# Shaping a nanobody to a bacterial TIR domain

A tryptophan set in a helix, among prolines, other aromatic rings and several acidic side chains, marks the site studied here. It belongs to the target, a toll/interleukin-1 receptor (TIR) domain-containing protein from Candidatus Thiosymbion oneisti. The binder is a 124-residue nanobody.

Target sequence: MNVFISYSPEDSEWANTLAERLRSAGFGVWDPETELYPGDNFALKIAEALENADAMVALVSPDAMASEWVRREIDFALGASQFSGRLIPVVVRPTEGFPWILRKLKPISPEGGPSAAADSVVQALQRAA

Starting nanobody: QVQLVESGGGLVQTGDSLRLSCAASGRTVGRYGMGWFRQAPGKERELVAAINWNGGKTYYADFAKGRFTISRDNAKNMLYLRMSSLKPEDTAVYYCAALKYHYYSTNPEDYDYWGQGTQVTVSS

Here is the predicted structure of the unmutated complex.
């Protein structure tokens, strides 16, 4: 199962913890900070990664919601049937403008920190596998 | 909340070297993709060079390859463009730009933050 992690650069510490835990659990992880990018059309590379992914972990924060590229990634996953039951929102920080449709997906709480969130994500994706 | 201020432009002669600096303000700006763009009178703004969040990947326009070097110092929130072997055709306003994402882009429309620009004039 290939997991796309959608996050803004401000949330990279949470993303790194989640990616490490997911890889340790045997998931493939596509992380925008570590993957190759084309010089003149990185939007196409993101689209290819989304088309090849089986699941998304979306880190929700004020910075993520202000990023046009993060929002496009999440919108793709909301509209694509391959992500049904495999789009896991993780709230990193309290966020205004948090879309109601993501709230319906029972987002993972930040209260236990990134390690607890990573455990919850792994369990959710293992159930969906 | 991100502000970019370019400096280091000026009047130089053909063959000279010049270093542009971009001071970025913002706690997390060191994690953004960034780039240098330029605009000559009557022309569209065009990419000069771009760099990803940690400096590990760079891109150069064809006219810049071998003459210009982009670099960043995230501890100081600085972006640099070292220009050598300058030509009159390099005369333009040079802009620093940042993208609220991990990558760089060659398309100026993808960038979220822009400086006011610094003029570079290269005389014969």
């Amino acid at each position: 199962m290939n997991v796309f992690i959608s996050y803004s650069p401000e949330d990279s510490e949470w993303a790194n913890t989640l990616a490490e835990r997911l890889r340790s659990a045997g998931f493939g992880v596509w992380d925008p900070e570590t993957e190759l990018y084309p010089g003149d059309n990185f939007a196409l590379k993101i689209a290819e990664a989304l088309e090849n992914a089986d699941a998304m972990v979306a880190l929700v924060s004020p910075d993520a919601m202000a990023s046009e590229w993060v929002r496009r990634e999440i919108d793709f996953a909301l509209g694509a049937s391959q992500f049904s039951g495999r789009l896991i929102p993780v709230v990193v920080r309290p966020t205004e403008g948090f879309p109601w449709i993501l709230r319906k997906l029972k987002p993972i709480s930040p209260e236990g920190g990134p390690s607890a969130a990573a455990d919850s994500v792994v369990q959710a994706l293992q159930r969906a596998a | 909340q991100v502000q970019l201020v370019e400096s280091g432009g000026g009047l130089v002669q053909t063959g000279d070297s010049l270093r542009l600096s971009c001071a970025a303000s913002g706690r997390t700006v060191g994690r953004y993709g960034m780039g240098w763009f330029r605009q000559a009178p009557g022309k569209e703004r065009e990419l000069v060079a771009a760099i990803n969040w940690n400096g590990g990947k760079t891109y150069y326009a064809d006219f810049a390859k071998g003459r210009f070097t982009i670099s960043r110092d995230n501890a100081k929130n600085m972006l640099y463009l070292r220009m050598s072997s300058l030509k009159p055709e390099d005369t333009a306003v040079y802009y620093c730009a940042a993208l609220k994402y991990h990558y760089y882009s060659t398309n100026p429309e993808d960038y979220d933050y822009w400086g006011q620009g610094t003029q570079v004039t290269v005389s014969s």

All structures and binding changes here are computational predictions, not observations. Residues are numbered sequentially along each chain, without an antibody scheme. Each mutant is built from and compared with the incumbent, the best design so far, and substitutions are always in the nanobody.

## H102->R + Y104->V

In CDR3, H102 hydrogen-bonds to the target's E33 and Y7 backbone while nestling among Y7, S8, P9, P32 and E33. Binder Y104 only grazes target Y37 to G39 and F42. How is predicted binding affected by H102->R + Y104->V?

Negatively. The mutant has no reliable pose, so its contacts are unknown. Arginine may fit the histidine's niche poorly, but either substitution could be responsible.

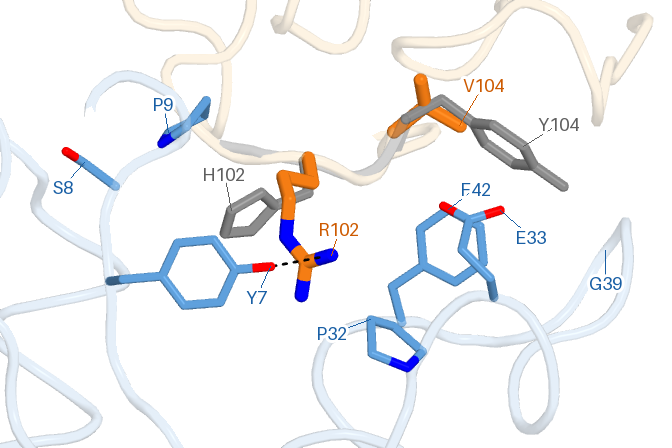
H102->R + Y104->V near target Y7, P9, E33 and F42, with old side chains gray, new ones orange and target residues blue. The close-ups each come from a single predicted structure, whose polar contacts are dashed; the description keeps to bonds found in a majority of the models.

## H102->R + Y103->M

Next to H102 and its niche, binder Y103 rests against target Y37 and F42. Is the H102->R + Y103->M mutant expected to bind worse?

Yes, worse, and its placement is uncertain. Suspicion falls on the arginine shared with the previous mutant, although neither isolates it.

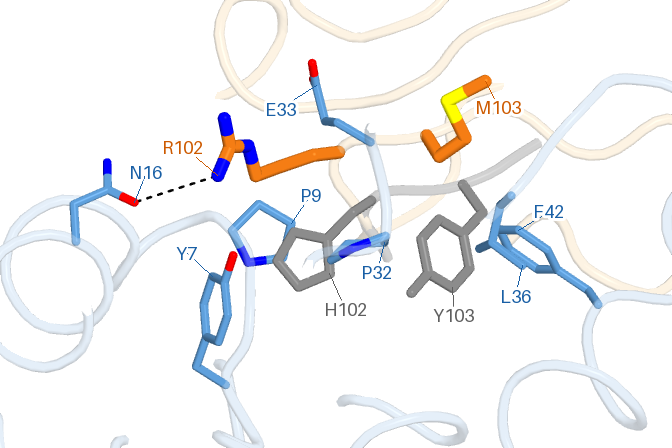
H102->R + Y103->M near target Y7, P32, E33 and F42.

## Y32->I + D110->R

Y32 in CDR1 lies against target P9 and E10, hydrogen-bonding to the latter, while D110 in CDR3 touches the target's tryptophan, W69. How does Y32->I + D110->R affect the computed favorability of binding?

It goes down, and no dependable pose emerges. Isoleucine cannot make the tyrosine's hydrogen bond, though the charge reversal may also contribute.

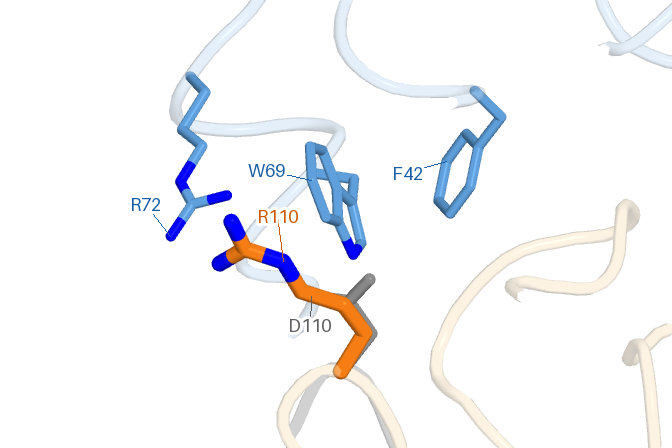
D110->R, laid onto the incumbent's pose, near target F42, W69 and R72.

## R31->K + L99->W

R31 in CDR1 forms a salt bridge with target E33, touches P9, and hydrogen-bonds to S12 and the P9 backbone. L99 in CDR3 meets target F42. What does R31->K + L99->W do to predicted binding?

It weakens it. With no trustworthy structure, the reasons are guesses: lysine may not reproduce arginine's hydrogen bonds, or tryptophan may crowd target F42.

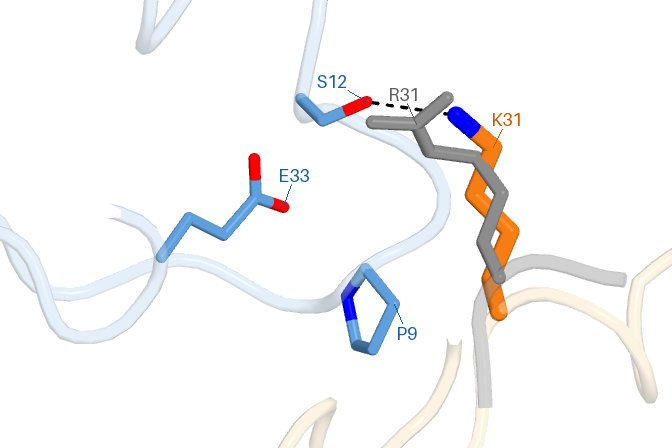
R31->K near target P9, S12 and E33.

## W53->K + Y103->G

W53 in CDR2 leans on target E33, and Y103 in CDR3 on target Y37 and F42. Is W53->K + Y103->G predicted to make the nanobody bind worse?

No, better, and this mutant becomes the incumbent. K53 forms a salt bridge with target E33, while G103 has no steady contact. Binder Y101 trades target F42 for L36, binder Y59 and Y104 settle against target P38, and binder H102 loses target S8. Lysine plausibly suits the acidic surface, and glycine may let CDR3 relax, but their shares cannot be separated.

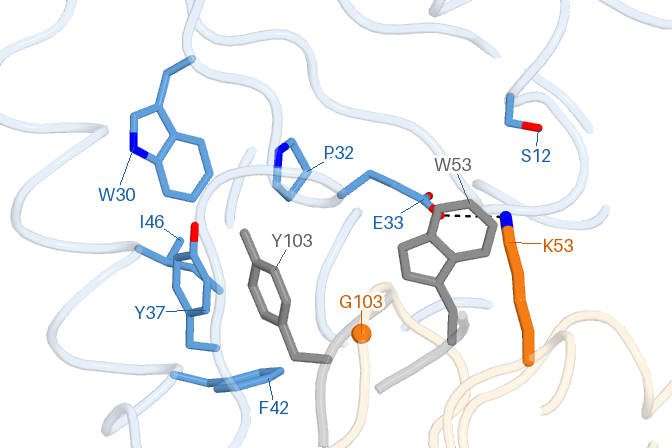
W53->K + Y103->G near target S12, E33, Y37 and F42.

## T106->M

T106 in CDR3 touches target P38 and hydrogen-bonds to its backbone through both side chain and main chain. How does T106->M affect the modelled favorability of binding?

It is essentially unaffected, so the incumbent stays. Methionine keeps the main-chain bond and touches target P38 and G39, but lacks the hydroxyl. Elsewhere, hydrogen bonds to target D40 and W69 appear, while binder K100 loses its salt bridge to target E10. Gains and losses may cancel.

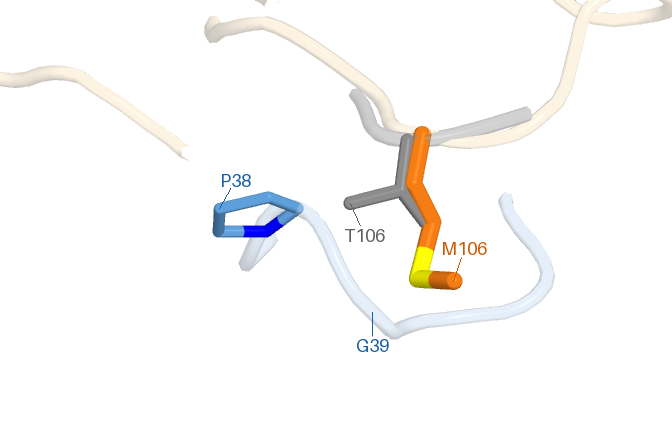
T106->M near target P38 and G39.

## H102->F

Binder H102 still sits against target P9 and P32, hydrogen-bonded to E33 and the Y7 backbone. How is predicted binding affected by H102->F?

Very negatively, and the mutant cannot be placed reliably. Phenylalanine offers a larger ring without hydrogen-bonding nitrogens, which suggests that this niche needs histidine's polarity, its compactness or both.

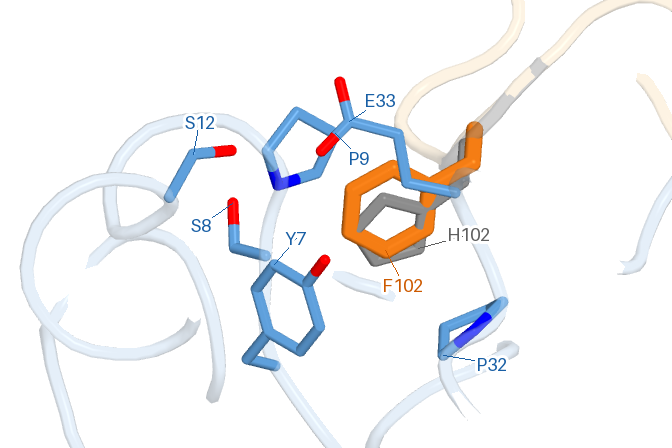
H102->F near target Y7, P9, P32 and E33.

## Y101->V

Y101 in CDR3 lies among target P32, L36, I46, W69, V70 and E73, hydrogen-bonding to E73. Is the Y101->V mutant expected to bind worse?

Yes, far worse, with no dependable pose. Valine is hydrophobic but probably too short to fill this pocket, and it has no hydroxyl for the glutamate.

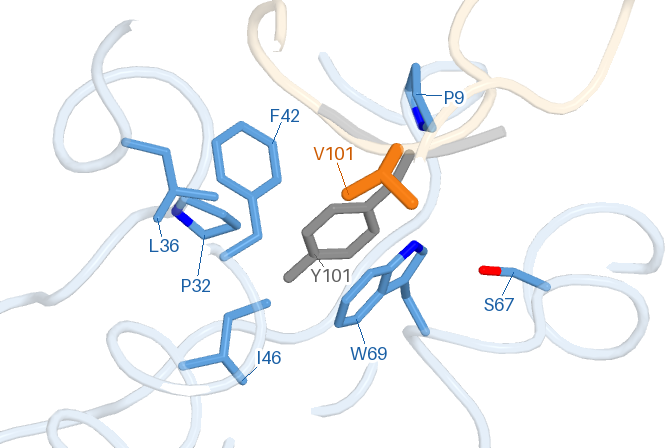
Y101->V near target P32, L36, I46 and W69.

## T106->N + D110->L

Binder T106 hydrogen-bonds to the target's P38 backbone, and binder D110 now touches target F42 and W69. How does T106->N + D110->L affect the computed favorability of binding?

It goes up sharply, and both substitutions are carried forward. N106 touches target P38 and hydrogen-bonds to the G39 backbone, while L110 rests on target F42. Binder R27 and R31 gain salt bridges to target E10 as binder K100 loses its own, and binder K53 now simply touches target E33. Leucine likely suits the aromatic patch better than a charged aspartate, though neither substitution is tested alone.

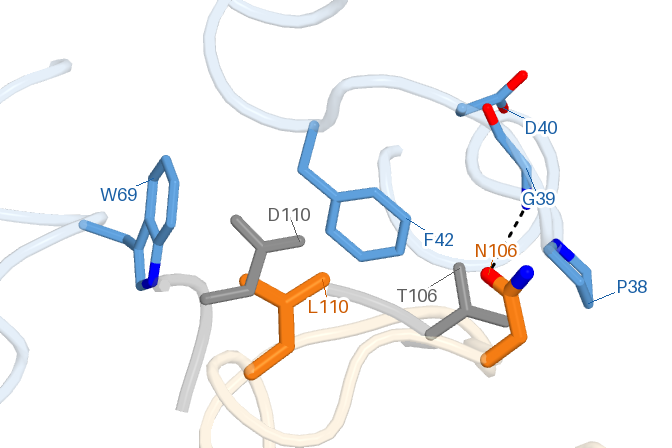
T106->N + D110->L near target P38, G39, F42 and W69.

## G56->D + H102->Y

G56 in CDR2 has no lasting contact with the target, whereas binder H102 fits against target Y7, P9, P32 and E33. What does G56->D + H102->Y do to predicted binding?

It weakens it greatly, leaving the pose unresolved. Tyrosine may overfill the niche, as phenylalanine may have, although added negative charge could also hurt against this acidic site.

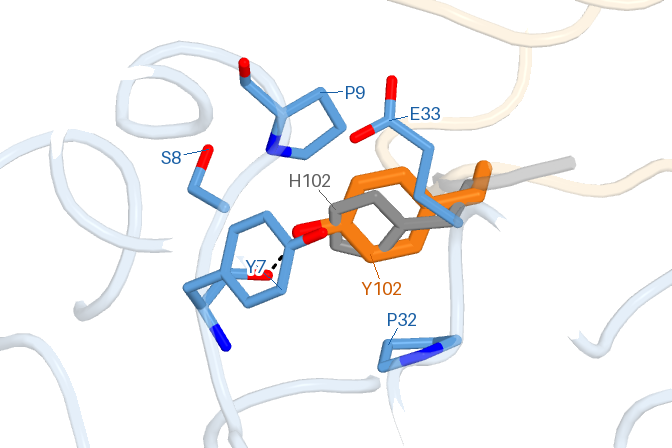
H102->Y near target Y7, S8, P9, P32 and E33.

## H102->F + E109->D

Binder H102 occupies the same niche, and E109 in CDR3 makes no steady target contact. Is the H102->F + E109->D mutant predicted to bind worse?

Yes, much worse, again without a reliable structure. Phenylalanine alone is very costly in the earlier incumbent, so it is a likelier cause than the shortened acid.

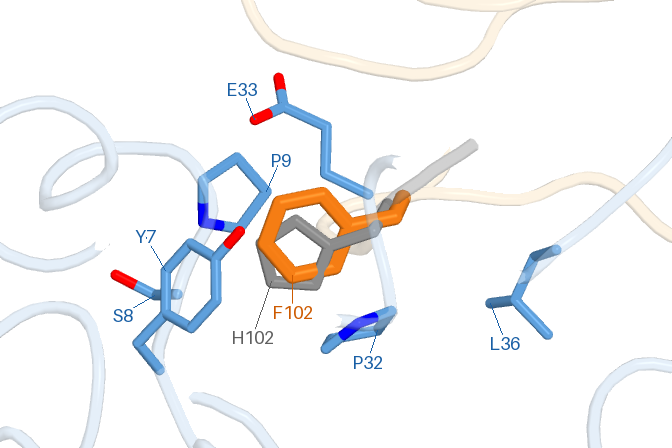
H102->F near target Y7, P9, E33 and L36.

## S105->W

S105 in CDR3 sits against target F42. How does S105->W affect the modelled favorability of binding?

It drops steeply, and no convincing pose is found. A ring beside a phenylalanine might seem attractive, but the space that holds serine is probably too tight for tryptophan.

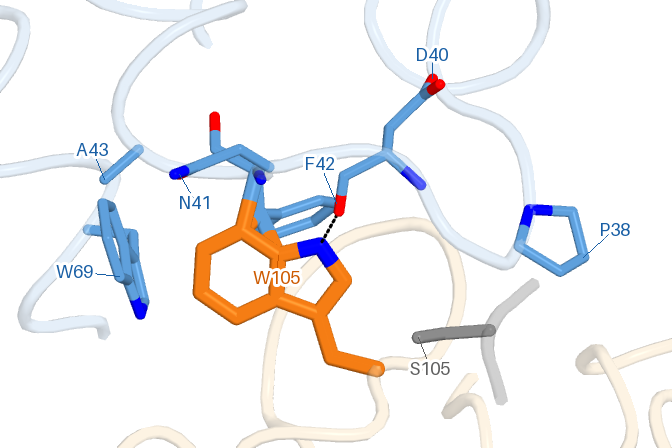
S105->W near target P38, D40, F42 and W69.

## Y32->E + G103->R

Binder Y32 touches target P9 and hydrogen-bonds to E10, while the backbone of binder G103 now hydrogen-bonds to target E33. How is predicted binding affected by Y32->E + G103->R?

Very negatively, and the new contacts cannot be established. Glutamate could be repelled by target E10, and arginine could disturb a loop shape that glycine permits.

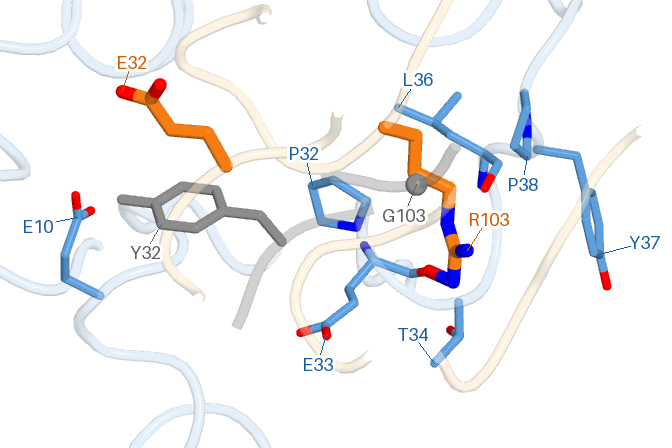
Y32->E + G103->R near target E10, E33, L36 and Y37.

## R31->S + H102->Y

Binder R31 now lies along target P9 and E10, with salt bridges to E10 and E13. Binder H102 also meets target P9, along with Y7, P32 and E33. Is the R31->S + H102->Y mutant expected to bind worse?

Yes, far worse, with no trustworthy placement. This fits the other mutants with a larger ring at binder position 102, but serine's own effect remains unknown.

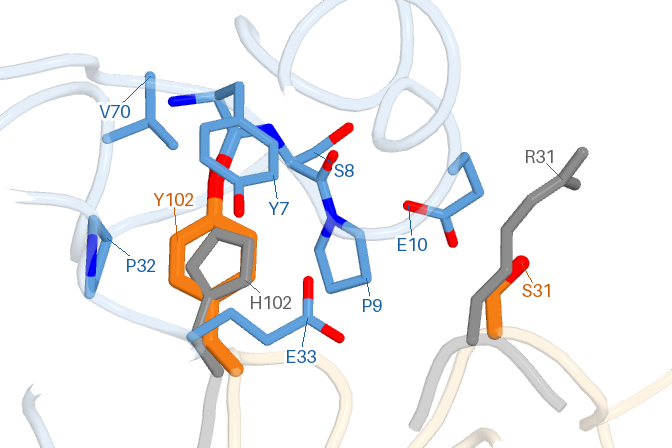
R31->S + H102->Y near target Y7, P9, E10 and E33.

## R31->I

Binder R31 touches target P9 and E10 and pairs its charge with E10 and E13. How does R31->I affect the computed favorability of binding?

It goes up, making this mutant the incumbent. I31 still touches target P9 and E10, without the salt bridges. Binder K53 gains a hydrogen bond to target S12 and binder H102 regains target S8, though binder Y32 no longer packs against target E10. Exposed salt bridges often contribute little, and isoleucine may fit the proline better while letting its neighbors settle.

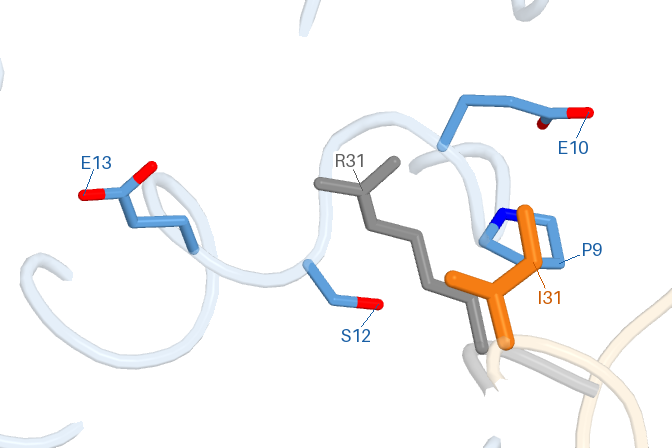
R31->I near target P9, E10, S12 and E13.

## I31->H + Y104->S

Binder I31 covers target P9 and E10, and binder Y104 rests on target P38. What does I31->H + Y104->S do to predicted binding?

It weakens it greatly. H31 keeps the same partners, but S104 only brushes target Y37, P38 and F42. Binder Y32 loses target P9, and binder N106 loses its bond to target G39, despite new contacts from binder K57 and Y101. Removing the ring from the proline may loosen CDR3, though histidine could share the blame.

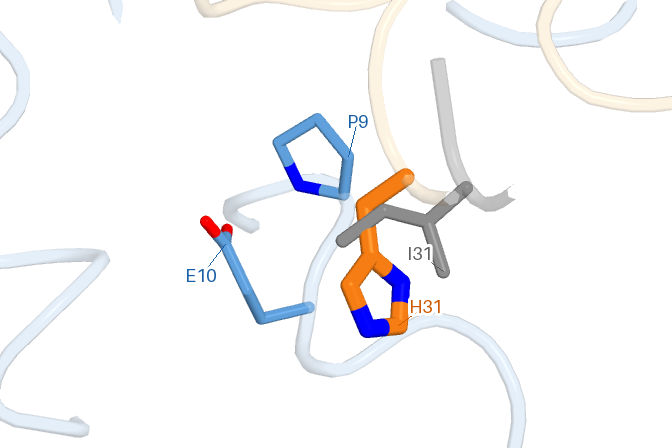
I31->H near target P9 and E10.

## Y104->V

Binder Y104 lies against target P38. Is the Y104->V mutant predicted to bind worse?

Yes, worse, so the tyrosine stays. V104 still touches target P38 and adds a main-chain hydrogen bond with target L36, while other binder residues gain contacts with target Y37, P38 and F42. These contacts do not explain the decline; perhaps a broad ring simply covers proline better.

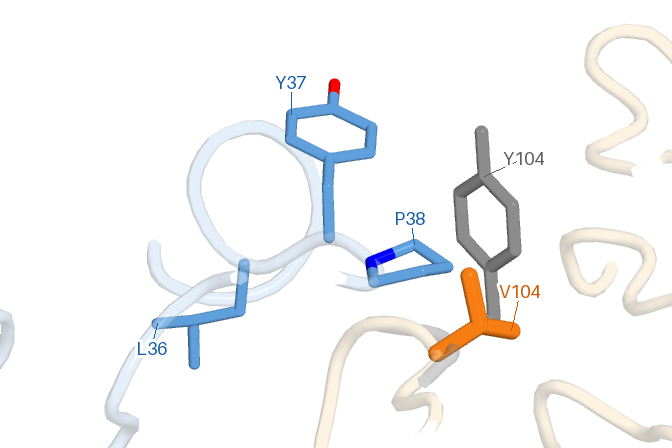
Y104->V near target L36, Y37 and P38.

## R31->I + W53->K + Y103->G + T106->N + D110->L

The best design overall carries these five substitutions. It is predicted to bind far better than the starting nanobody, and its interface is modelled with confidence.

Final nanobody: QVQLVESGGGLVQTGDSLRLSCAASGRTVGIYGMGWFRQAPGKERELVAAINKNGGKTYYADFAKGRFTISRDNAKNMLYLRMSSLKPEDTAVYYCAALKYHGYSNNPELYDYWGQGTQVTVSS

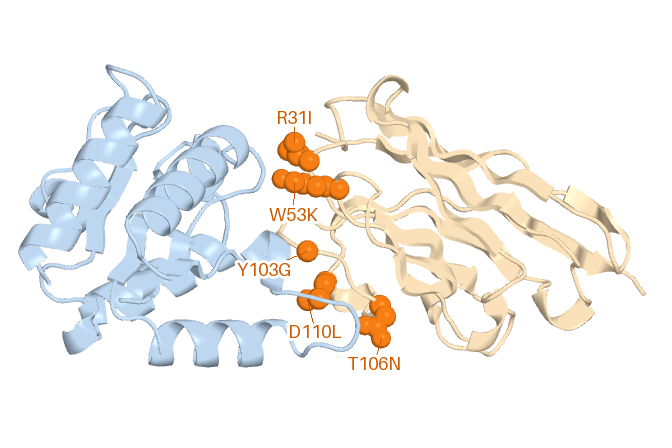
The whole final complex, with the target pale blue, the binder pale orange and side chains that differ from the start as orange spheres.

## What this target wants from a binder

The predictions favor an interface anchored by two CDR3 residues. Binder Y101 supplies a long aromatic side chain for the pocket of target P32, L36, I46 and W69, with a hydroxyl for E73. Binder H102 supplies a compact polar ring that bonds to target E33 and the Y7 backbone.

Around these anchors, they favor a binder with tyrosine at 104 against target P38, a small residue at 105 beside target F42, and isoleucine at 31 over target P9. Binder K53 with G103, and N106 with L110, are supported as pairs. These place polar groups by target S12, E33 and G39, and a nonpolar one on target F42 and W69. Binder R27 and Y32 provide partners for target E10.

The predictions argue most clearly against shrinking binder Y101 or Y104 to valine, replacing H102 with a larger residue, and putting tryptophan at 105. Replacing binder Y32, or placing arginine at 103 or 110, also looks unfavorable, although that evidence comes only from double mutants.